The binder was a nanobody (VHH), and the target was diphthamide biosynthesis protein 3, a small zinc-binding protein.

Target sequence: MSVFHDEVEIEDFEYDEETETYSYPCPCGDRFLITREDLENGEDVATCPSCSLIVRVIYDQEQFVCGEVVSAPTSKELVKC
Starting binder sequence: QVQLQESGGGLVQPGGSLRLSCAASGRISDIRWTSWFRQAPGKEREFVAVAWVRGGSTFYADSVQGRFTVSRDDAKNTVYLQMNSLKPEDTAVYYCAIHGRDEHHRHEWYWGQGTQVTVSS

Predicted starting complex, target first:
Amino acid sequence: MSVFHDEVEIEDFEYDEETETYSYPCPCGDRFLITREDLENGEDVATCPSCSLIVRVIYDQEQFVCGEVVSAPTSKELVKC
Amino acid sequence: QVQLQESGGGLVQPGGSLRLSCAASGRISDIRWTSWFRQAPGKEREFVAVAWVRGGSTFYADSVQGRFTVSRDDAKNTVYLQMNSLKPEDTAVYYCAIHGRDEHHRHEWYWGQGTQVTVSS
């Protein structure tokens, strides 16, 4: 269940601005999903609503980190939540 | 252009076995996985099994788990579906499909023509 069969860069996902959801084709014919909110919370697992398959999402987590405000530009820059 | 050719379908009695083959021809530079689907008359196409190229892992639909086995021969660029303990409910046209990333980072599905499997007494 926690074994990943594939790792996919977030740039390969298709993004839907209306639902704020990234999707990527699943072998079962459905799509793996991960939301912008999930990424902002540090999640890196996309799941398929039709089957138990998962994929690891490769992305720059600093771009999606929420809830911190820092004065220095070198680390921990706040991404809007 | 990528072409997929399924073979091995036919008529078999309940409890019997068949092995389907899916041979890919043409240029596919980065195949990620190969799936089998099936479609019975008047029904929607449904997933059967998948084999990932890297790692050699597999995954099966619940309806075929324990009865079907997918495997791959990388030298021949061919994927097999061994179907055991066949039931009338397995009657369908079986399709193979390949998903891969082309040289332009685009994700593409490639589909075969299908092969008929009929399980009846």

Residues are numbered sequentially along each chain. Neither structures nor outcomes were measured: the effect of every sequence change was inferred from a structure prediction model's own judgment of the interface.

The target site combined an acidic strand (Asp6, Glu7, Glu9), nearby Asp12, and a largely nonpolar surface around Pro25, Cys26, Pro27 and Leu53, with His5 and Tyr24 alongside. In the starting model, binder Arg32 and Arg101 formed salt bridges with target Asp6 and Asp12. Binder Trp33, Val50, Trp52 and Trp109 lay against Pro27, Phe59 covered Leu53, and His99 met Pro25. Ser57 hydrogen-bonded to His5, and His107 to Tyr24.

## Step 1: residues 32, 33, 35 and 107

The edits were asparagine in place of Arg32, methionine in place of Trp33 and tryptophan in place of Ser35, all in CDR1, and arginine in place of His107 in CDR3. With them applied, contact with the target was predicted to weaken, so the starting design was kept. Arg32 had paired with target Asp6, and Ser35 had hydrogen-bonded to the backbone of Pro27. The variant had no reliable placement on the target. Loss of the charge at 32 may have contributed, since asparagine is neutral.

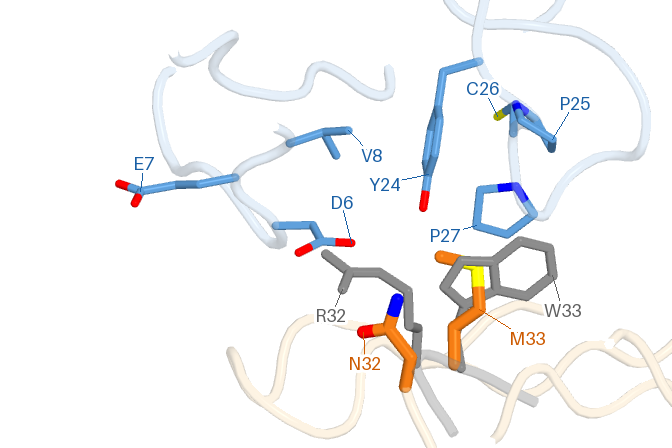
Asparagine in place of Arg32 and methionine in place of Trp33, old side chains gray and new ones orange, near target Asp6, Pro25 and Pro27 in blue, with the variant laid onto the earlier design's pose. These views use one predicted model apiece and draw its polar contacts as dashes; some don't hold up in repeat predictions, and the text doesn't count them.

## Step 2: residues 33 and 107

Leucine replaced Trp33 in CDR1, and glutamine replaced His107 in CDR3. Predicted affinity for the target after these edits: reduced, and neither was kept. Trp33 had covered target Cys26 and Pro27, while His107 had touched Asp12 and Tyr24. No dependable pose emerged for the pair. Leucine offers less surface than tryptophan, a possible factor at 33.

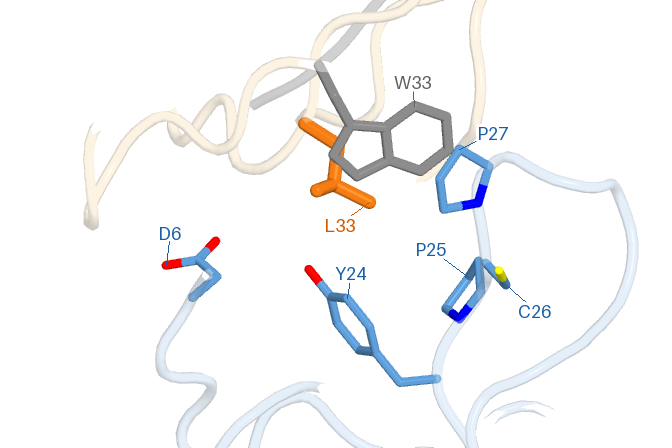
Leucine in place of Trp33, near target Cys26 and Pro27.

## Step 3: residues 35, 57, 58 and 59

Aspartate replaced Ser35 in CDR1; in CDR2, leucine replaced both Ser57 and Thr58, and tyrosine replaced Phe59. This variant of the binder was predicted to lose affinity, and the starting design stayed in place. Ser57 had hydrogen-bonded to target His5, Thr58 had made only slight contact there, and Phe59 had covered Leu53. The new arrangement was not confidently resolved. Leucine cannot replace serine's side-chain hydrogen bond, which may be part of the cause.

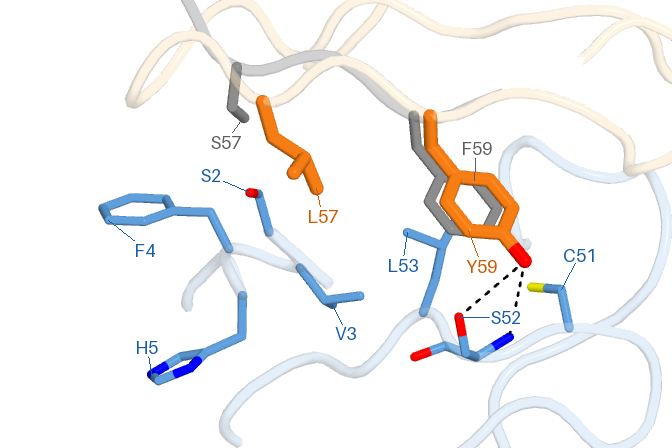
Leucine in place of Ser57 and tyrosine in place of Phe59, near target His5 and Leu53.

## Step 4: residues 52, 99 and 107

Histidine replaced Trp52 in CDR2; in CDR3, tyrosine replaced His99 and isoleucine replaced His107. Following these edits, the complex showed impaired binding in the prediction, and they were dropped. Trp52 had spanned target His5, Pro27 and Leu53. Histidine is smaller and more polar, so it probably suits that surface less well, though the unreliable pose leaves the three edits unseparated.

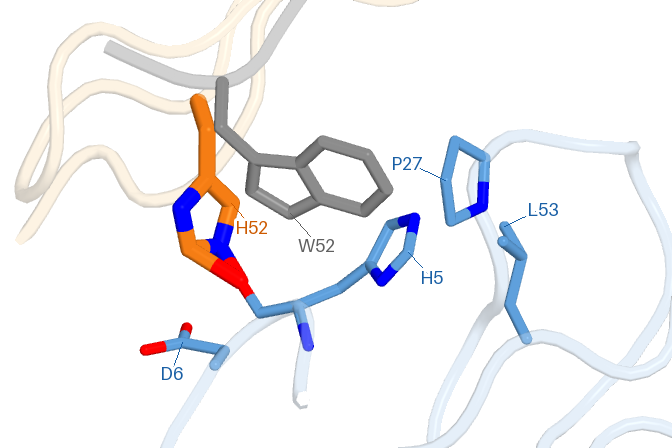
Histidine in place of Trp52, near target His5, Pro27 and Leu53.

## Step 5: residues 99 and 105

Two CDR3 edits were made: tyrosine in place of His99 and asparagine in place of His105. Predicted binding strength was higher than for the best design so far, and both edits were carried forward. Tyr99 kept the contact with target Pro25, while residue 105 gave up a marginal touch on Asp12. Unedited His107 also lost its contacts with Asp12 and Tyr24. The contacts therefore do not explain the gain.

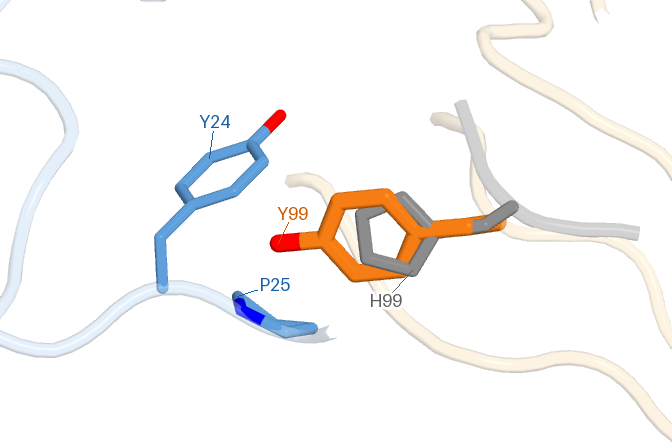
Tyrosine in place of His99, near target Tyr24 and Pro25.

## Step 6: residues 50, 57 and 59

Three CDR2 edits followed: isoleucine in place of Val50, tyrosine in place of Ser57 and isoleucine in place of Phe59. Contact with the target was predicted to weaken greatly, and the edits were discarded. Val50 had rested on target Pro27, Ser57 had bonded to His5, and Phe59 had covered Leu53. None of these contacts could be traced with confidence in the variant. The loss of the aromatic ring at 59 may have mattered.

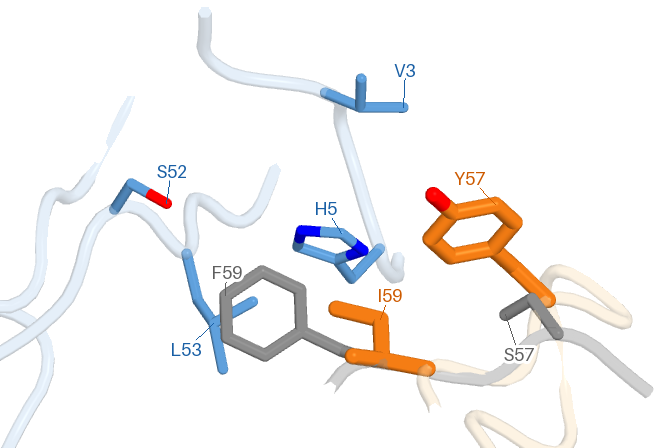
Tyrosine in place of Ser57 and isoleucine in place of Phe59, near target His5 and Leu53.

## Step 7: residues 52, 57 and 107

Phenylalanine replaced Trp52 and lysine replaced Ser57 in CDR2, while leucine replaced His107 in CDR3. Predicted affinity for the target after these edits: improved, and all three were adopted. Phe52 kept the contacts with target His5, Asp6, Pro27 and Leu53. Lys57 hydrogen-bonded to the backbone of Phe4, and Leu107 reached Asp12. Unedited Arg54 gained salt bridges with Asp6 and Glu9, an opposite-charge pairing that plausibly helped. Ser35 and Trp109 lost their contacts with Pro27.

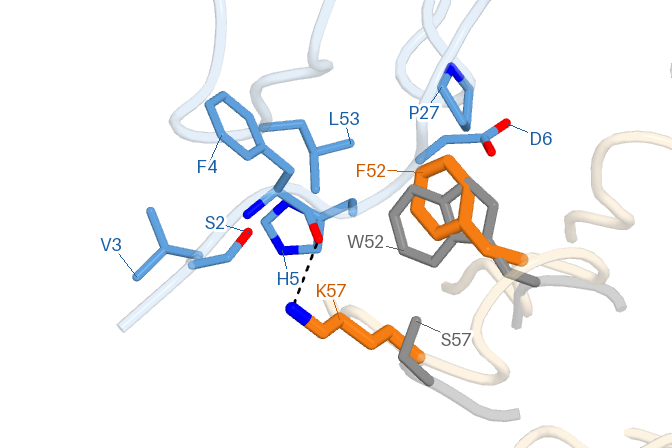
Phenylalanine in place of Trp52 and lysine in place of Ser57, near target Phe4, His5, Pro27 and Leu53.

## Step 8: residues 32, 101, 107 and 109

Lysine replaced Arg32 in CDR1; in CDR3, histidine replaced Arg101, proline replaced Leu107 and threonine replaced Trp109. This variant was predicted to lose much of its affinity, and the best design so far was unchanged. Lys32 kept the salt bridge with target Asp12 but not a hydrogen bond to Tyr24. His101 and Pro107 lost Asp12, and Thr109 only grazed Pro25. Less positive charge facing Asp12 is one likely reason, despite some new contacts with Pro25 and Pro27.

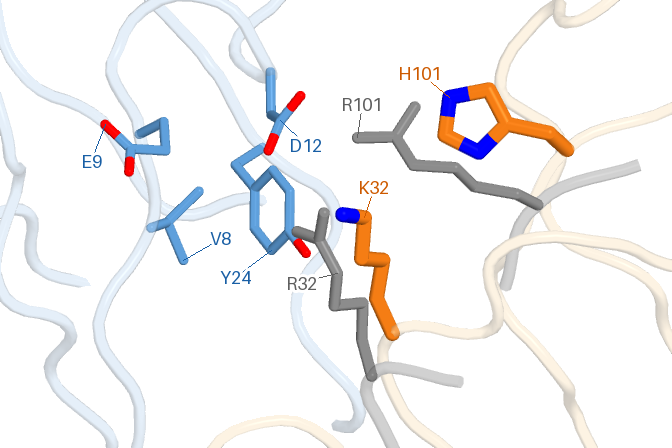
Lysine in place of Arg32 and histidine in place of Arg101, near target Asp12 and Tyr24.

## Step 9: residues 32 and 107

Lysine again replaced Arg32 in CDR1, now with asparagine in place of Leu107 in CDR3. The complex showed severely impaired binding in the prediction, and the edits were not kept. Lys32 retained its salt bridge with target Asp12 but lost the hydrogen bond to Tyr24. Asn107 exchanged leucine's packing on Asp12 for a hydrogen bond, and Arg54 lost its pairing with Asp6. The contacts do not show which change was decisive.

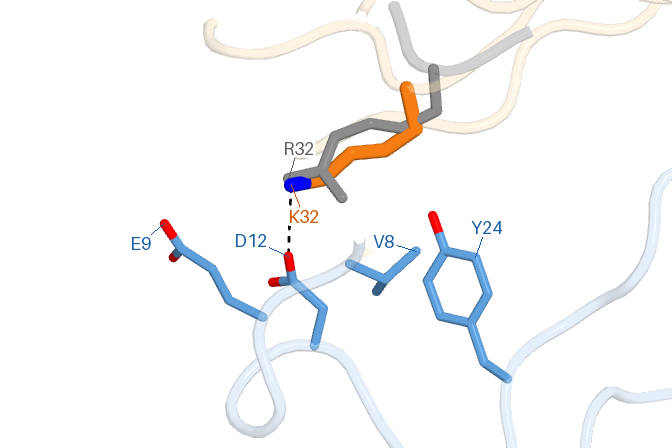
Lysine in place of Arg32, near target Asp12 and Tyr24.

## Step 10: residues 57 and 107

Arginine replaced Lys57 in CDR2, and proline replaced Leu107 in CDR3. Predicted binding strength was far lower than for the best design so far, which was retained. Arg57 preserved the hydrogen bond to the backbone of target Phe4 and the contact with His5, but no longer packed against Phe4. Pro107 lost Asp12. Proline's smaller side chain may have been too short to reach it.

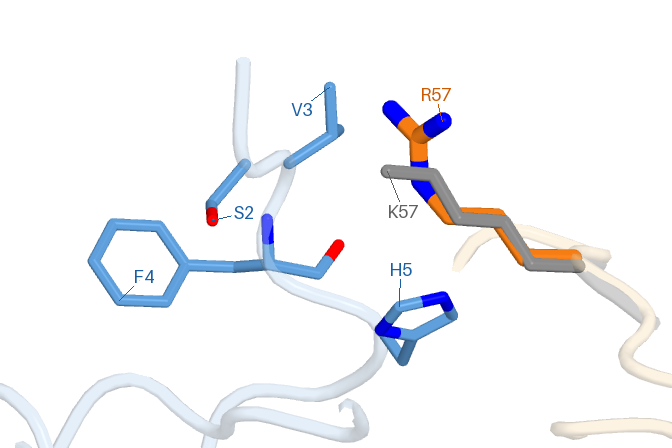
Arginine in place of Lys57, near target Phe4 and His5.

## Step 11: residues 33, 50, 52 and 59

Histidine replaced Trp33 in CDR1, and leucine replaced Val50, Phe52 and Phe59 in CDR2. With these edits, contact with the target was predicted to weaken sharply, and none was kept. The original residues had together covered target Pro25, Cys26, Pro27, His5 and Leu53. No trustworthy pose was obtained. The loss of two phenylalanine rings probably removed useful aromatic surface.

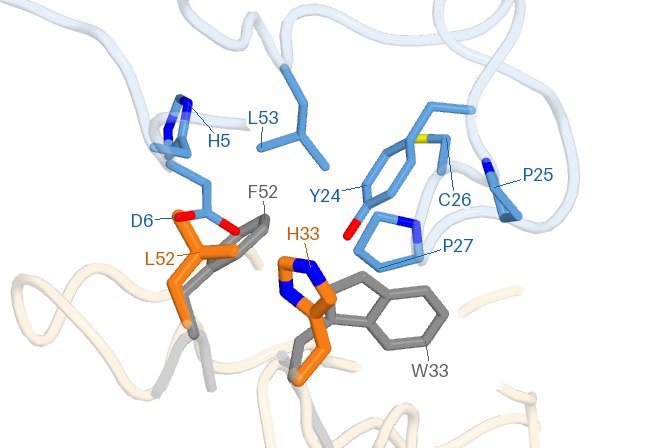
Histidine in place of Trp33 and leucine in place of Phe52, near target Pro25, Pro27 and Leu53, with the variant laid onto the earlier design's pose.

## Step 12: residues 59 and 99

Tryptophan replaced Phe59 in CDR2, and glutamine replaced Tyr99 in CDR3. Predicted affinity for the target after these edits: greatly reduced, so both were rejected. Phe59 had covered target Leu53, and Tyr99 had packed against Tyr24 and Pro25. The variant's interface was too uncertain to read. Glutamine lacks an aromatic ring, a plausible weakness beside Tyr24.

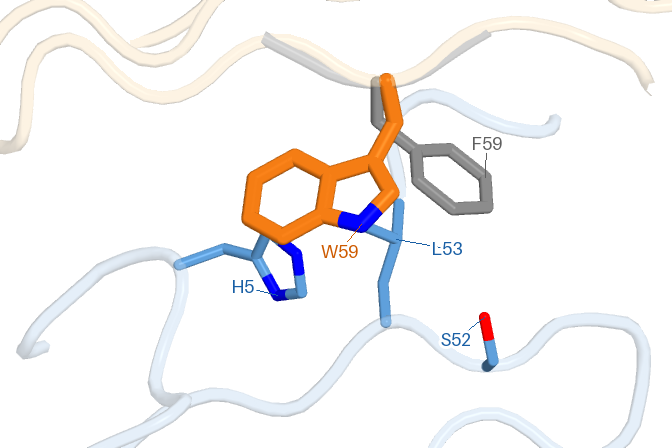
Tryptophan in place of Phe59, near target His5 and Leu53, with the variant laid onto the earlier design's pose.

## Step 13: residues 33 and 57

Methionine replaced Trp33 in CDR1, and isoleucine replaced Lys57 in CDR2. The variant was predicted to lose affinity, and the previous residues were kept. Met33 still met target Pro25 and Pro27 but not Cys26. Ile57 kept His5 but lost both contacts with Phe4, including the hydrogen bond to its backbone, which a hydrocarbon side chain cannot make. That loss may have contributed.

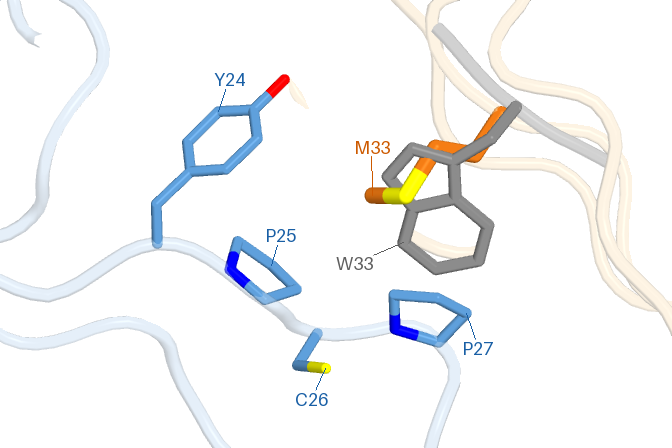
Methionine in place of Trp33, near target Pro25, Cys26 and Pro27.

## Step 14: residues 33, 55, 99 and 109

Tyrosine replaced Trp33 in CDR1, leucine replaced Gly55 in CDR2, and in CDR3 histidine replaced Tyr99 and phenylalanine replaced Trp109. The complex showed improved binding in the prediction, and all four edits were carried forward. Tyr33 kept target Pro27 and gained a hydrogen bond to the backbone of Pro25. Leu55 newly covered Phe4, His5, Asp6 and Glu7; its added nonpolar surface may have helped. His99 hydrogen-bonded to Tyr24, and Phe109 kept Pro25. Arg32 lost its bond to Tyr24 and Arg54 its pairing with Asp6, so neither appears indispensable.

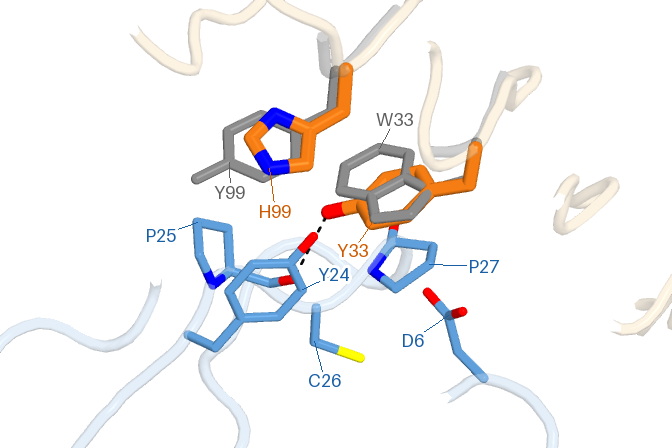
Tyrosine in place of Trp33 and histidine in place of Tyr99, near target Tyr24, Pro25 and Pro27.

## Step 15: residues 52, 55, 59 and 109

In CDR2, methionine replaced Phe52, threonine replaced Leu55 and leucine replaced Phe59; in CDR3, tryptophan replaced Phe109. Predicted binding strength was far lower than for the best design so far, and the edits were abandoned. Phe52 and Phe59 had shared target Leu53, while Leu55 had covered the strand from Phe4 to Glu7. Those contacts were not reliably recovered, perhaps partly because threonine is smaller and more polar than leucine.

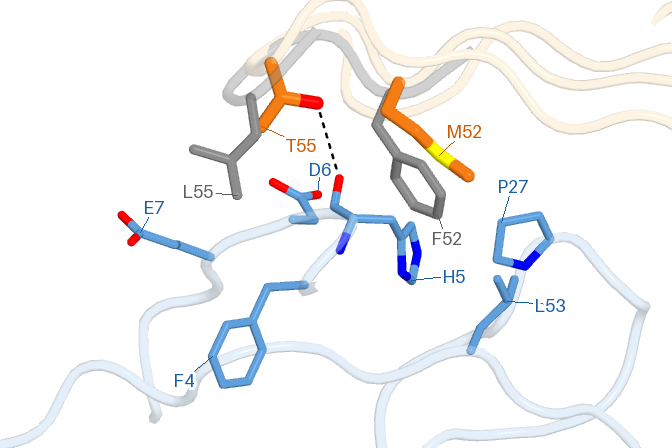
Methionine in place of Phe52 and threonine in place of Leu55, near target His5, Asp6, Pro27 and Leu53.

## Step 16: residues 55 and 57

Two CDR2 edits were made: glycine in place of Leu55 and serine in place of Lys57. With both applied, contact with the target was predicted to weaken greatly, and the best design so far stood. Gly55 retained only faint contact with target His5 and Asp6. Ser57 bonded to His5 instead of the backbone of Phe4. The loss of leucine's side chain likely mattered, and regained contacts from Arg32 to Tyr24 and His99 to Pro25 did not compensate.

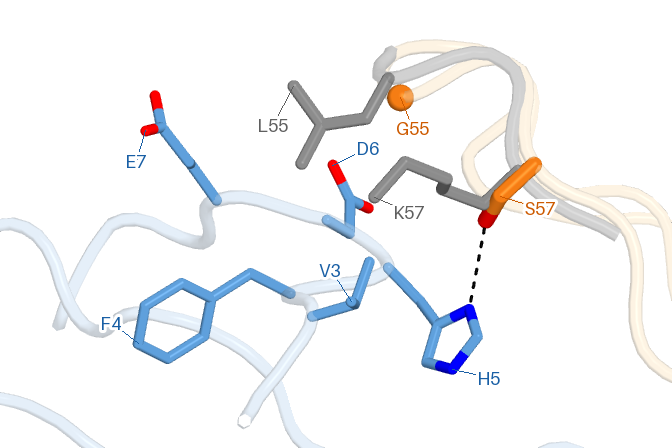
Glycine in place of Leu55 and serine in place of Lys57, near target Phe4, His5, Asp6 and Glu7.

## Step 17: residues 33, 55, 57 and 109

Tryptophan replaced Tyr33 in CDR1, glycine replaced Leu55 and serine replaced Lys57 in CDR2, and tryptophan replaced Phe109 in CDR3. Predicted affinity for the target after these edits: greatly reduced, and none was retained. Trp33 kept target Pro27 but lost the hydrogen bond to the backbone of Pro25. Trp109 touched both prolines, yet Gly55 scarcely met His5. Arg54 exchanged Glu9 for Asp6. As before, the missing leucine surface is a reasonable partial explanation.

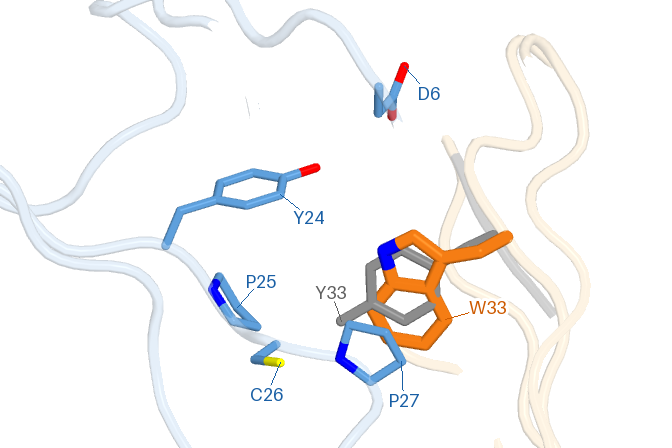
Tryptophan in place of Tyr33, near target Pro25, Cys26 and Pro27.

## Step 18: residues 33, 52, 55 and 57

Tryptophan replaced Tyr33 in CDR1; in CDR2, tyrosine replaced Phe52, glutamine replaced Leu55 and arginine replaced Lys57. This variant was predicted to lose much of its affinity, and the edits went no further. Leu55 had covered target Phe4 through Glu7, and Lys57 had bonded to the backbone of Phe4. The model gave no clear replacement for either. Glutamine's polarity may suit the leucine position poorly.

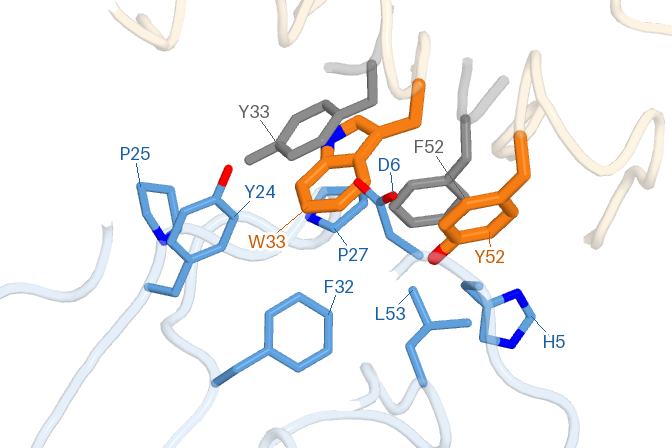
Tryptophan in place of Tyr33 and tyrosine in place of Phe52, near target His5, Pro25, Pro27 and Leu53.

## Step 19: residues 50, 54 and 109

Isoleucine replaced Val50 and serine replaced Arg54 in CDR2, and serine replaced Phe109 in CDR3. The complex showed severely impaired binding in the prediction, and the edits were not adopted. Arg54 had paired with target Glu9 and hydrogen-bonded to the backbone of Glu7, while Phe109 had packed on Pro25. The variant had no settled pose. Serine carries no charge to pair with Glu9, a probable contributor.

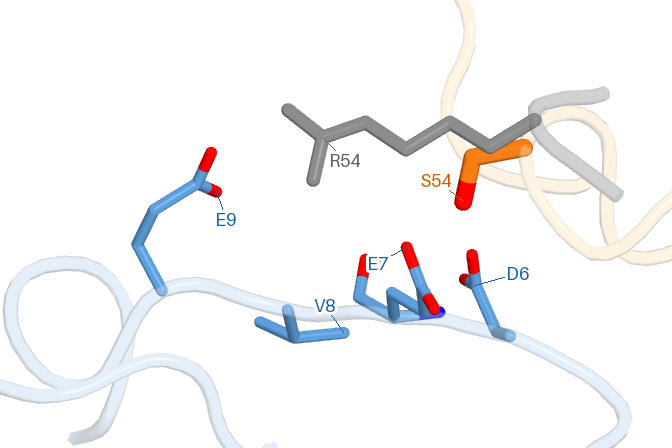
Serine in place of Arg54, near target Glu7 and Glu9, with the variant laid onto the earlier design's pose.

## The final design

The best design overall was the one reached at step 14, predicted to bind far better than the start, with a confidently modelled interface.

Final binder sequence: QVQLQESGGGLVQPGGSLRLSCAASGRISDIRYTSWFRQAPGKEREFVAVAFVRLGKTFYADSVQGRFTVSRDDAKNTVYLQMNSLKPEDTAVYYCAIHGRDEHNRLEFYWGQGTQVTVSS

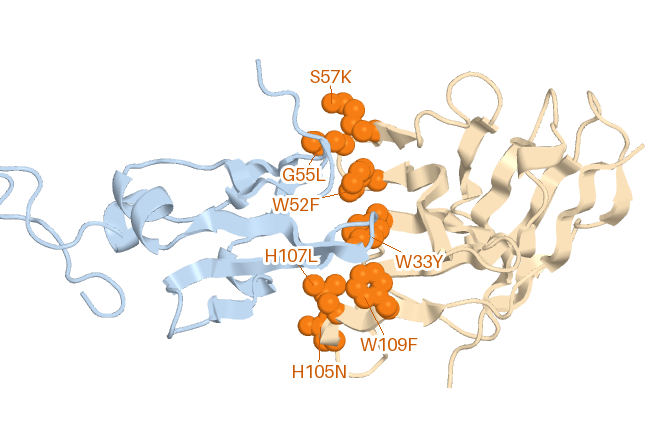
The whole final complex, with the target pale blue, the binder pale orange and side chains that differ from the start shown as orange spheres.

## What this target wants from a binder

The predictions favor nonpolar, mostly aromatic side chains over the Pro25, Pro27 and Leu53 surface. Phenylalanine served at 52, 59 and 109, and valine at 50. Replacements at 50 and 59 always accompanied losses, but always alongside other edits. Position 33 favored an aromatic residue, with tyrosine in the final design; methionine and leucine appeared only in weaker variants, as did histidine.

Against the acidic residues, the predictions favor arginine at 32, 54 and 101. Lysine at 32 kept the pairing with Asp12 yet appeared only in much weaker variants, so charge alone may not suffice. Lysine at 57 suits the backbone of Phe4, and leucine at 55 suits the strand beside it. Glycine, threonine and glutamine at 55 all coincided with large losses. At 107, leucine was favored over proline and asparagine. Position 99 was more tolerant: both histidine and tyrosine occurred in improved designs.

What to avoid is removing positive charge near Asp12 and Glu9, or trimming the nonpolar cover over the prolines and Leu53. Because every step combined edits, these remain predicted preferences rather than isolated effects.